A nanobody against a bacterial 4-fold beta flower protein

The starting design was a 112-residue nanobody set against a bacterial 4-fold beta flower domain-containing protein, possibly just one domain of it. It met the target with all three CDR loops and part of its framework.

Target sequence: MTPVFDAQGHTVAWIDKDGNDLIVFNLQGGPLAFIDDGGVYTFSSAFCGFYEDGFFRDRSGNSVAFTECASGGPLTPITEITPIEPITAIPPITPIAPITPISPIGSLSWSQVGWSDFIGAT

Starting nanobody: EVQLVESGGGLVQAGGSLRLSCVASGITISNKLMAWYRQPPGNERDWVATIVNGNKVYADSVKGRFTVSRDNAKNTLYLQMNSLEPEDTATYYCWDNEDDIWGQGTLVTVSS

Folding the sequences together gives this model.
Amino acid sequence: MTPVFDAQGHTVAWIDKDGNDLIVFNLQGGPLAFIDDGGVYTFSSAFCGFYEDGFFRDRSGNSVAFTECASGGPLTPITEITPIEPITAIPPITPIAPITPISPIGSLSWSQVGWSDFIGAT
Amino acid sequence: EVQLVESGGGLVQAGGSLRLSCVASGITISNKLMAWYRQPPGNERDWVATIVNGNKVYADSVKGRFTVSRDNAKNTLYLQMNSLEPEDTATYYCWDNEDDIWGQGTLVTVSS
């Protein structure tokens, strides 16, 4: 799995494939969201934002979180020691996602939206 | 000191309902990522449900029967369990993501 870090370099999530789906997991391996065509969605099909170039981005193109080798956004901090990968739960059946909005040009700024608010979109 | 204390478990017949509570102290749980897990007797701990703000995610085995919610005024996380089946028999734990803290659990036994 790929770890996800916040703007302070703390691990906030993991990403892994489940079949043809890309799933965002919490730190104990519980499913939170799925990624479809660069869009991040809850399992109720609520749009959270974008995943592009290794960054999670809000609707304005500001970065919320990053993965290793992220590019085209703000300077990334030194990350905490990589945690042990959790055992993942079987995710829910992925719903049909809405058509993903056109993403804005990625900014060089960090978002004021925190990870919990990003992934908790309704 | 951060503590999570589950309650509301017990013995119930299949088709019955229970509401579990998880009272938090030492933290404010509003808008935090919280989850319910369960451990059936002799088995591994399984994920049940997650809540973060308005995002609620359920394991397929409980979807439509269980509802996670929280009351910010009481600093309490809830799990409403309806249409209980014997397979739901387990010790139920709440979990706080930020502090990686587990409660001690509450036992739910569903008889046929």

Residues are numbered sequentially along each chain, without an antibody numbering scheme. The nanobody's CDR2 lay against the target's short helix around S116 to G120 and reached its L32, T42 and F43. Nanobody Y37, W95, D100 and W102 gathered around target loop residue Q28, while framework W47 covered target G30, P31, A89 and P92. Every structure and binding outcome here was computed, and nothing was measured.

Each mutant was compared with the parent sequence, meaning the best design up to that point. All substitutions were in the nanobody.

1. The first mutant was L33E/G54L. In CDR1, L33 had rested against target N26 and L32, while G54 in CDR2 only grazed target G120 and T122. The pair was strongly disfavored by the calculation, and no reliable complex emerged. A charge beside the target's leucine was a plausible cause, though the two substitutions were not separated.

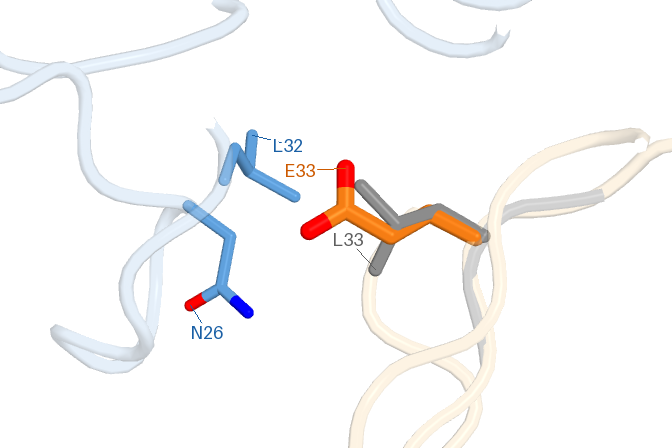
L33E laid onto the parent's pose near target N26 and L32, with the old side chain gray, the new one orange and target residues blue. Throughout, dashed lines are the polar contacts of just the one model drawn; the description keeps to bonds found in a majority of the models.

2. N53L/G54F changed two CDR2 neighbors. N53 had hydrogen-bonded to target D117 and the backbone of S116 and lain against G120, which G54 brushed. Predicted binding was far worse, with no dependable pose. Leucine cannot make those side-chain hydrogen bonds, but the phenylalanine may also have contributed.

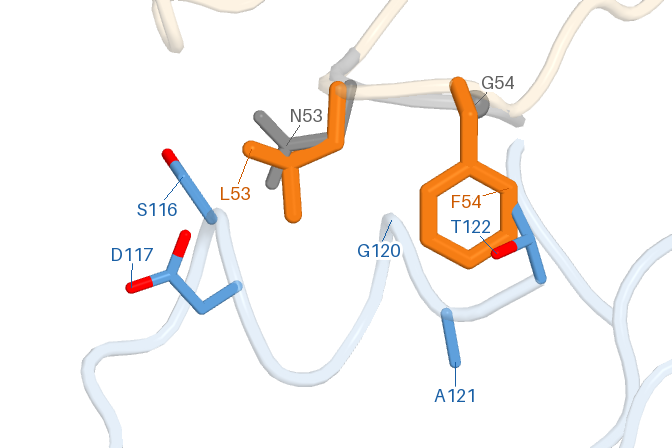
N53L/G54F on the parent's pose, with target S116, D117, G120 and T122.

3. D100F replaced a CDR3 aspartate that had hydrogen-bonded to target Q28. The calculation strongly disfavored it and could not place the nanobody with confidence. A large aromatic ring may have suited this polar spot poorly, or disturbed the shape of CDR3.

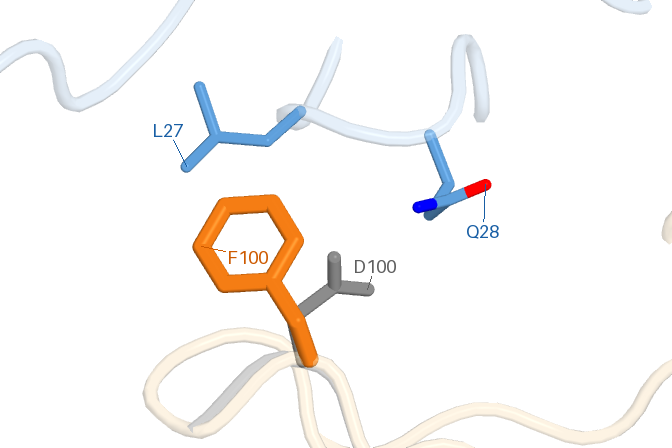
D100F on the parent's pose, beside target L27 and Q28.

4. K56I altered a CDR2 lysine that made only glancing contact with target S44. This mutant was predicted to bind better and became the parent sequence. Isoleucine touched S44 just as lightly, so the contacts did not explain the gain.

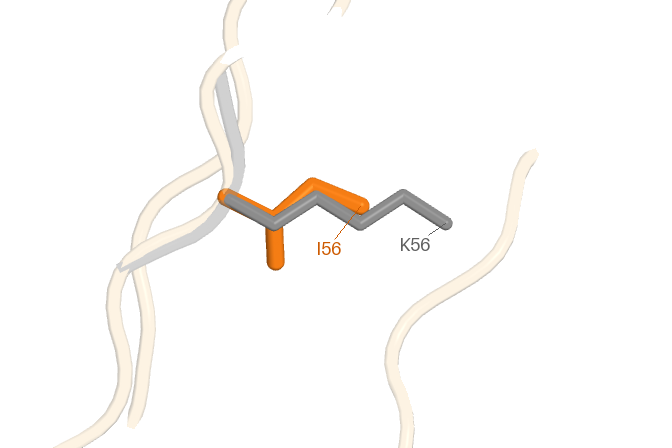
K56I, with no target residue close enough to be drawn.

5. G54R/D100K introduced two positive charges, one where glycine skimmed target G120 and one where aspartate bonded to target Q28. The pair was predicted to bind far worse, and its pose was uncertain. Either long side chain could have been responsible, although this was the second loss involving replacement of D100.

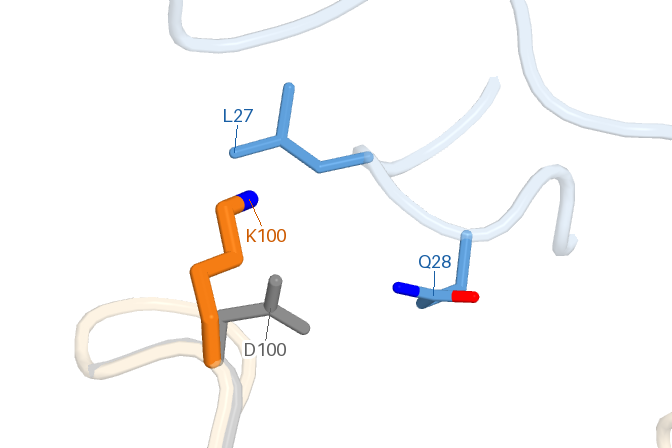
D100K on the parent's pose, near target L27 and Q28.

6. W95F/N97F put two phenylalanines into CDR3. In the parent, W95 lay across target N26, L27 and Q28, and N97 touched L27 and hydrogen-bonded to its backbone. The calculation came out heavily against this mutant, giving no trustworthy complex. A smaller ring at 95 and the loss of a polar group at 97 could each have loosened the hold on this target loop.

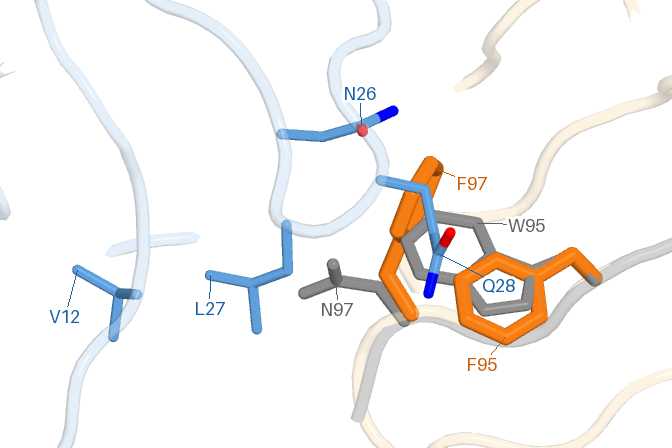
W95F/N97F on the parent's pose, with target V12, N26, L27 and Q28.

7. L33P changed only the CDR1 leucine that sat against target N26 and L32. It was predicted to bind much worse, and no convincing pose was found. Proline has a shorter reach and constrains the backbone, so it may have removed packing, distorted the nanobody locally, or both.

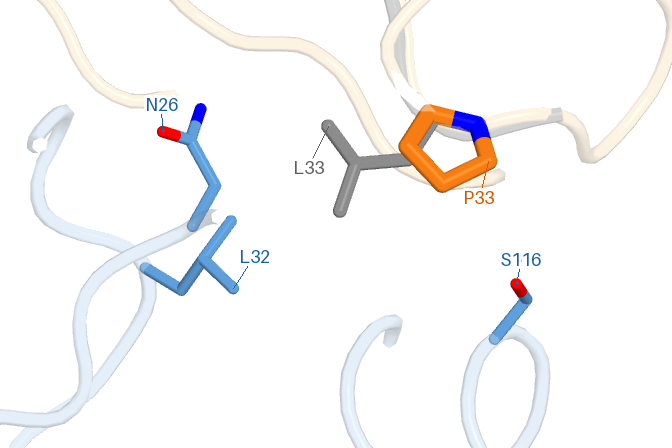
L33P, with target N26, L32 and S116.

8. N53Y exchanged the asparagine that bonded to target S116 and D117 and touched G120. Tyrosine was strongly disfavored by the calculation, leaving the binding mode unresolved. Its hydroxyl can form hydrogen bonds, but the rigid ring probably could not present it where the target helix needed it.

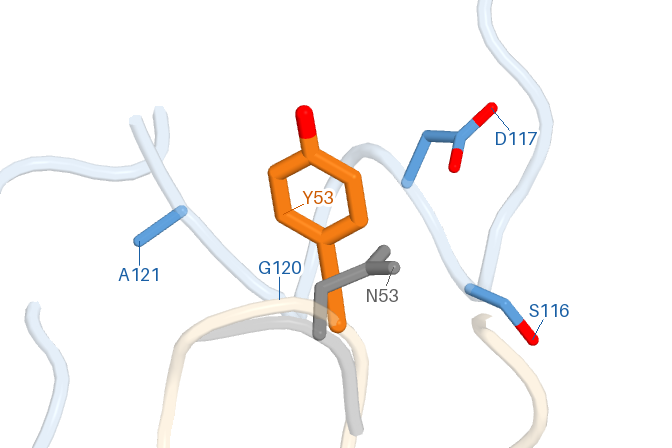
N53Y on the parent's pose, beside target S116, D117 and G120.

9. N53R/G54S again replaced the asparagine bonded to target S116 and D117, along with the glycine at the edge of target G120. The calculation favored the pair, which joined K56I in the parent sequence. R53 gave up the S116 bond but formed a salt bridge with D117 and lay along G120 and T122, while S54 hydrogen-bonded to the G120 backbone. A flexible, positive side chain plausibly suited the acidic D117, though either substitution could have supplied the gain.

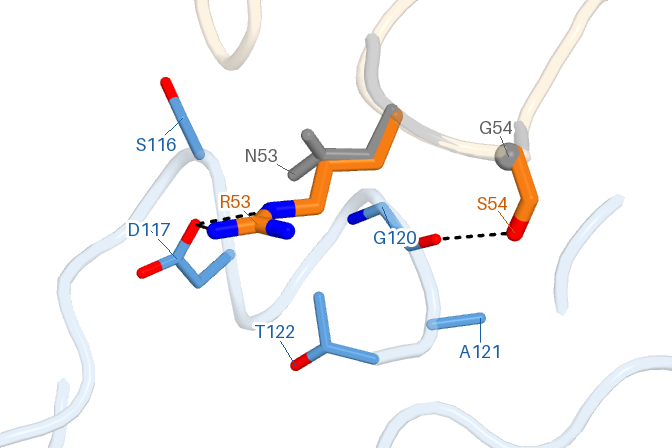
N53R/G54S, with target S116, D117, G120 and T122.

10. N55S shortened a CDR2 residue that had hydrogen-bonded to the backbones of target L32 and I119 and touched T42 and G120. Predicted binding fell sharply, and no pose could be trusted. An asparagine amide can donate and accept hydrogen bonds at once, and serine was probably too short to bridge those two separate stretches of the target.

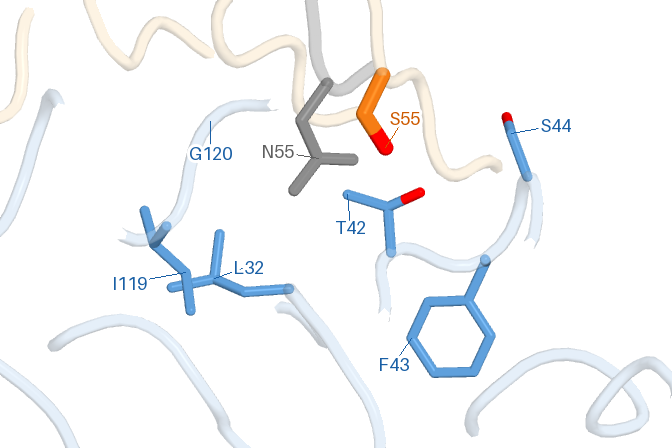
N55S among target L32, T42, F43, I119 and G120.

11. V57G/W95Q changed one residue each in CDR2 and CDR3. V57 had nestled against target L32, F43 and P92, and W95 had covered target N26 to Q28. This mutant was predicted to bind far worse and had no well-defined placement. Both substitutions stripped away nonpolar surface, the likely cost, but their shares could not be told apart.

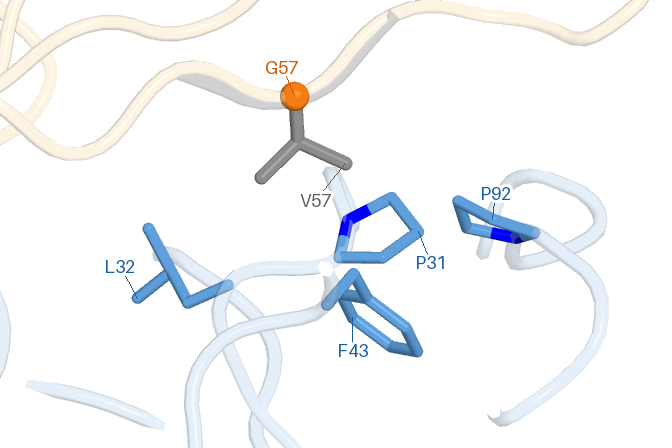
V57G on the parent's pose, facing target P31, L32, F43 and P92.

12. L33S put a small polar residue in place of the leucine contacting target N26 and L32. The calculation disfavored it by a wide margin, again without a credible complex. Serine lacks proline's backbone constraint, so the two results together suggested that leucine's nonpolar bulk itself mattered.

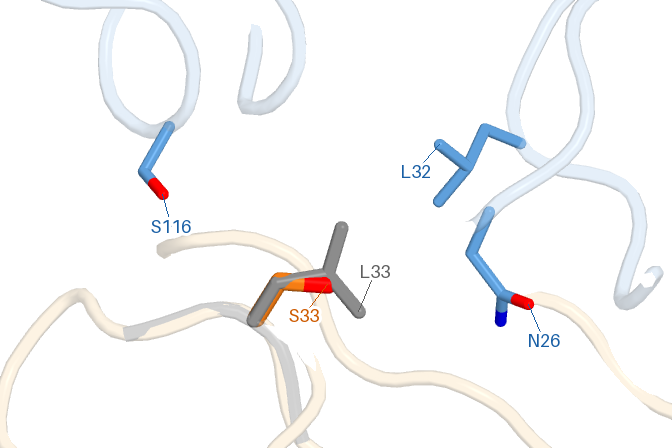
L33S on the parent's pose, near target N26, L32 and S116.

13. R53Q replaced the arginine that formed a salt bridge with target D117 and lay along G120 and T122. Glutamine was predicted to bind worse, so arginine stayed. Q53 kept contact with all three residues but offered D117 only a neutral hydrogen bond, and elsewhere nanobody N97 lost its hold on target L27. Glutamine had neither arginine's charge nor asparagine's bond to the S116 backbone, which may explain the decline.

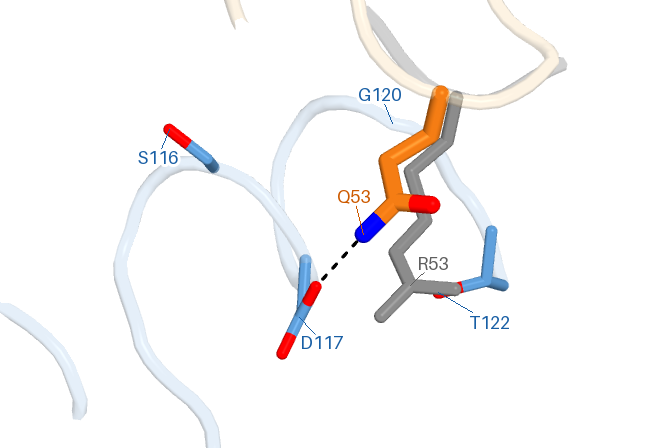
R53Q, with target S116, D117, G120 and T122.

14. N97Q added one methylene to the CDR3 residue that touched target L27 and bonded to its backbone. It was favored by the calculation and was carried into the parent sequence. Q97 kept those contacts and also hydrogen-bonded to the backbone of target V12, probably thanks to its longer reach. Nanobody D100 lost its bond to target Q28, so that bond was apparently dispensable.

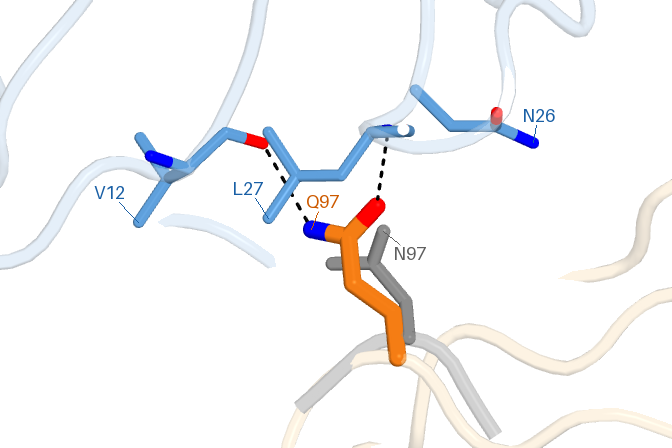
N97Q, with target V12, N26 and L27.

15. K32A trimmed a lysine in the nanobody's CDR1 that had no consistent contact with the target. Predicted binding was essentially unchanged, and the parent was retained. Alanine made no lasting contact either, and although neighboring L33 lost touch with target N26, the position appeared to contribute little.

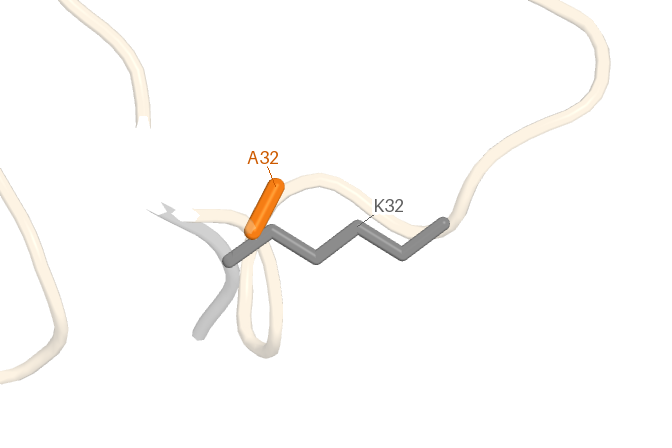
K32A, with no target residue near enough to be shown.

16. R53N/S54L replaced the arginine paired with target D117 and the serine bonded to the target G120 backbone. The calculation rated it about level with the parent, which was kept. N53 regained its hydrogen bonds to D117 and the S116 backbone, and L54 bonded to G120 through its own backbone, which requires no particular side chain. Leucine was therefore tolerated here, pointing to L33E as the likelier problem in the first mutant.

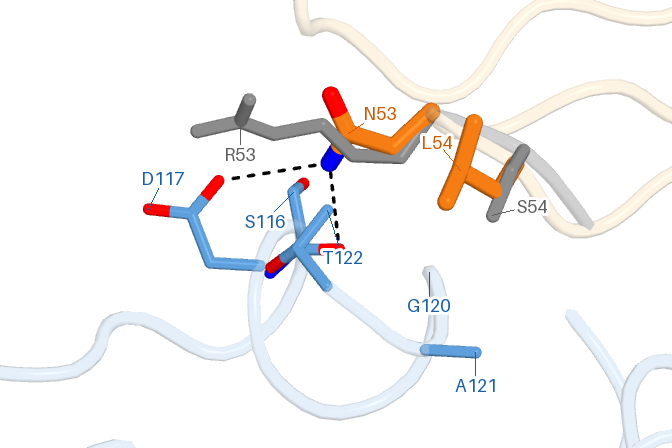
R53N/S54L, with target S116, D117, G120 and T122.

The best design overall was mutant 14, which carried N53R/G54S/K56I/N97Q. It was predicted to bind far better than the starting nanobody, and its interface was modelled with confidence. That interface also included hydrogen bonds from nanobody T50 to target N26 and from nanobody E98 to target S116.

Final nanobody: EVQLVESGGGLVQAGGSLRLSCVASGITISNKLMAWYRQPPGNERDWVATIVRSNIVYADSVKGRFTVSRDNAKNTLYLQMNSLEPEDTATYYCWDQEDDIWGQGTLVTVSS

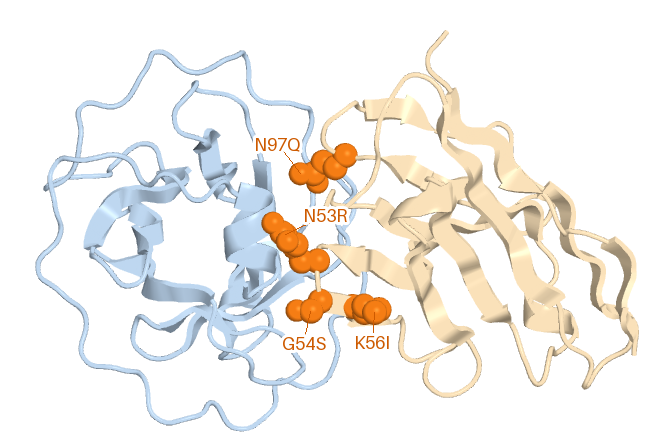
The whole final complex, with the target pale blue, the nanobody pale orange and side chains that differ from the start as orange spheres.

For this target, the predictions favored nonpolar packing combined with well-placed polar groups, many of them bonding to the target's backbone. At the target helix, they favored arginine or asparagine at nanobody position 53 to engage D117, and asparagine at 55 to link the backbones of L32 and I119. Position 54 accepted glycine, serine or leucine, and isoleucine was preferred to lysine at 56 for reasons the contacts did not reveal.

Around the target's N26 to L32 stretch, they favored leucine at nanobody position 33 and glutamine at 97, long enough to reach the backbones of both V12 and L27. Nanobody V57 and W95 looked worth keeping for their packing, though neither was changed alone. Framework Y37, W47 and W102 also carried the interface but went untested.

The substitutions to avoid, by these predictions, were proline, serine and probably glutamate at nanobody position 33; tyrosine, probably leucine and, less severely, glutamine at 53; serine at 55; and phenylalanine and possibly lysine at 100.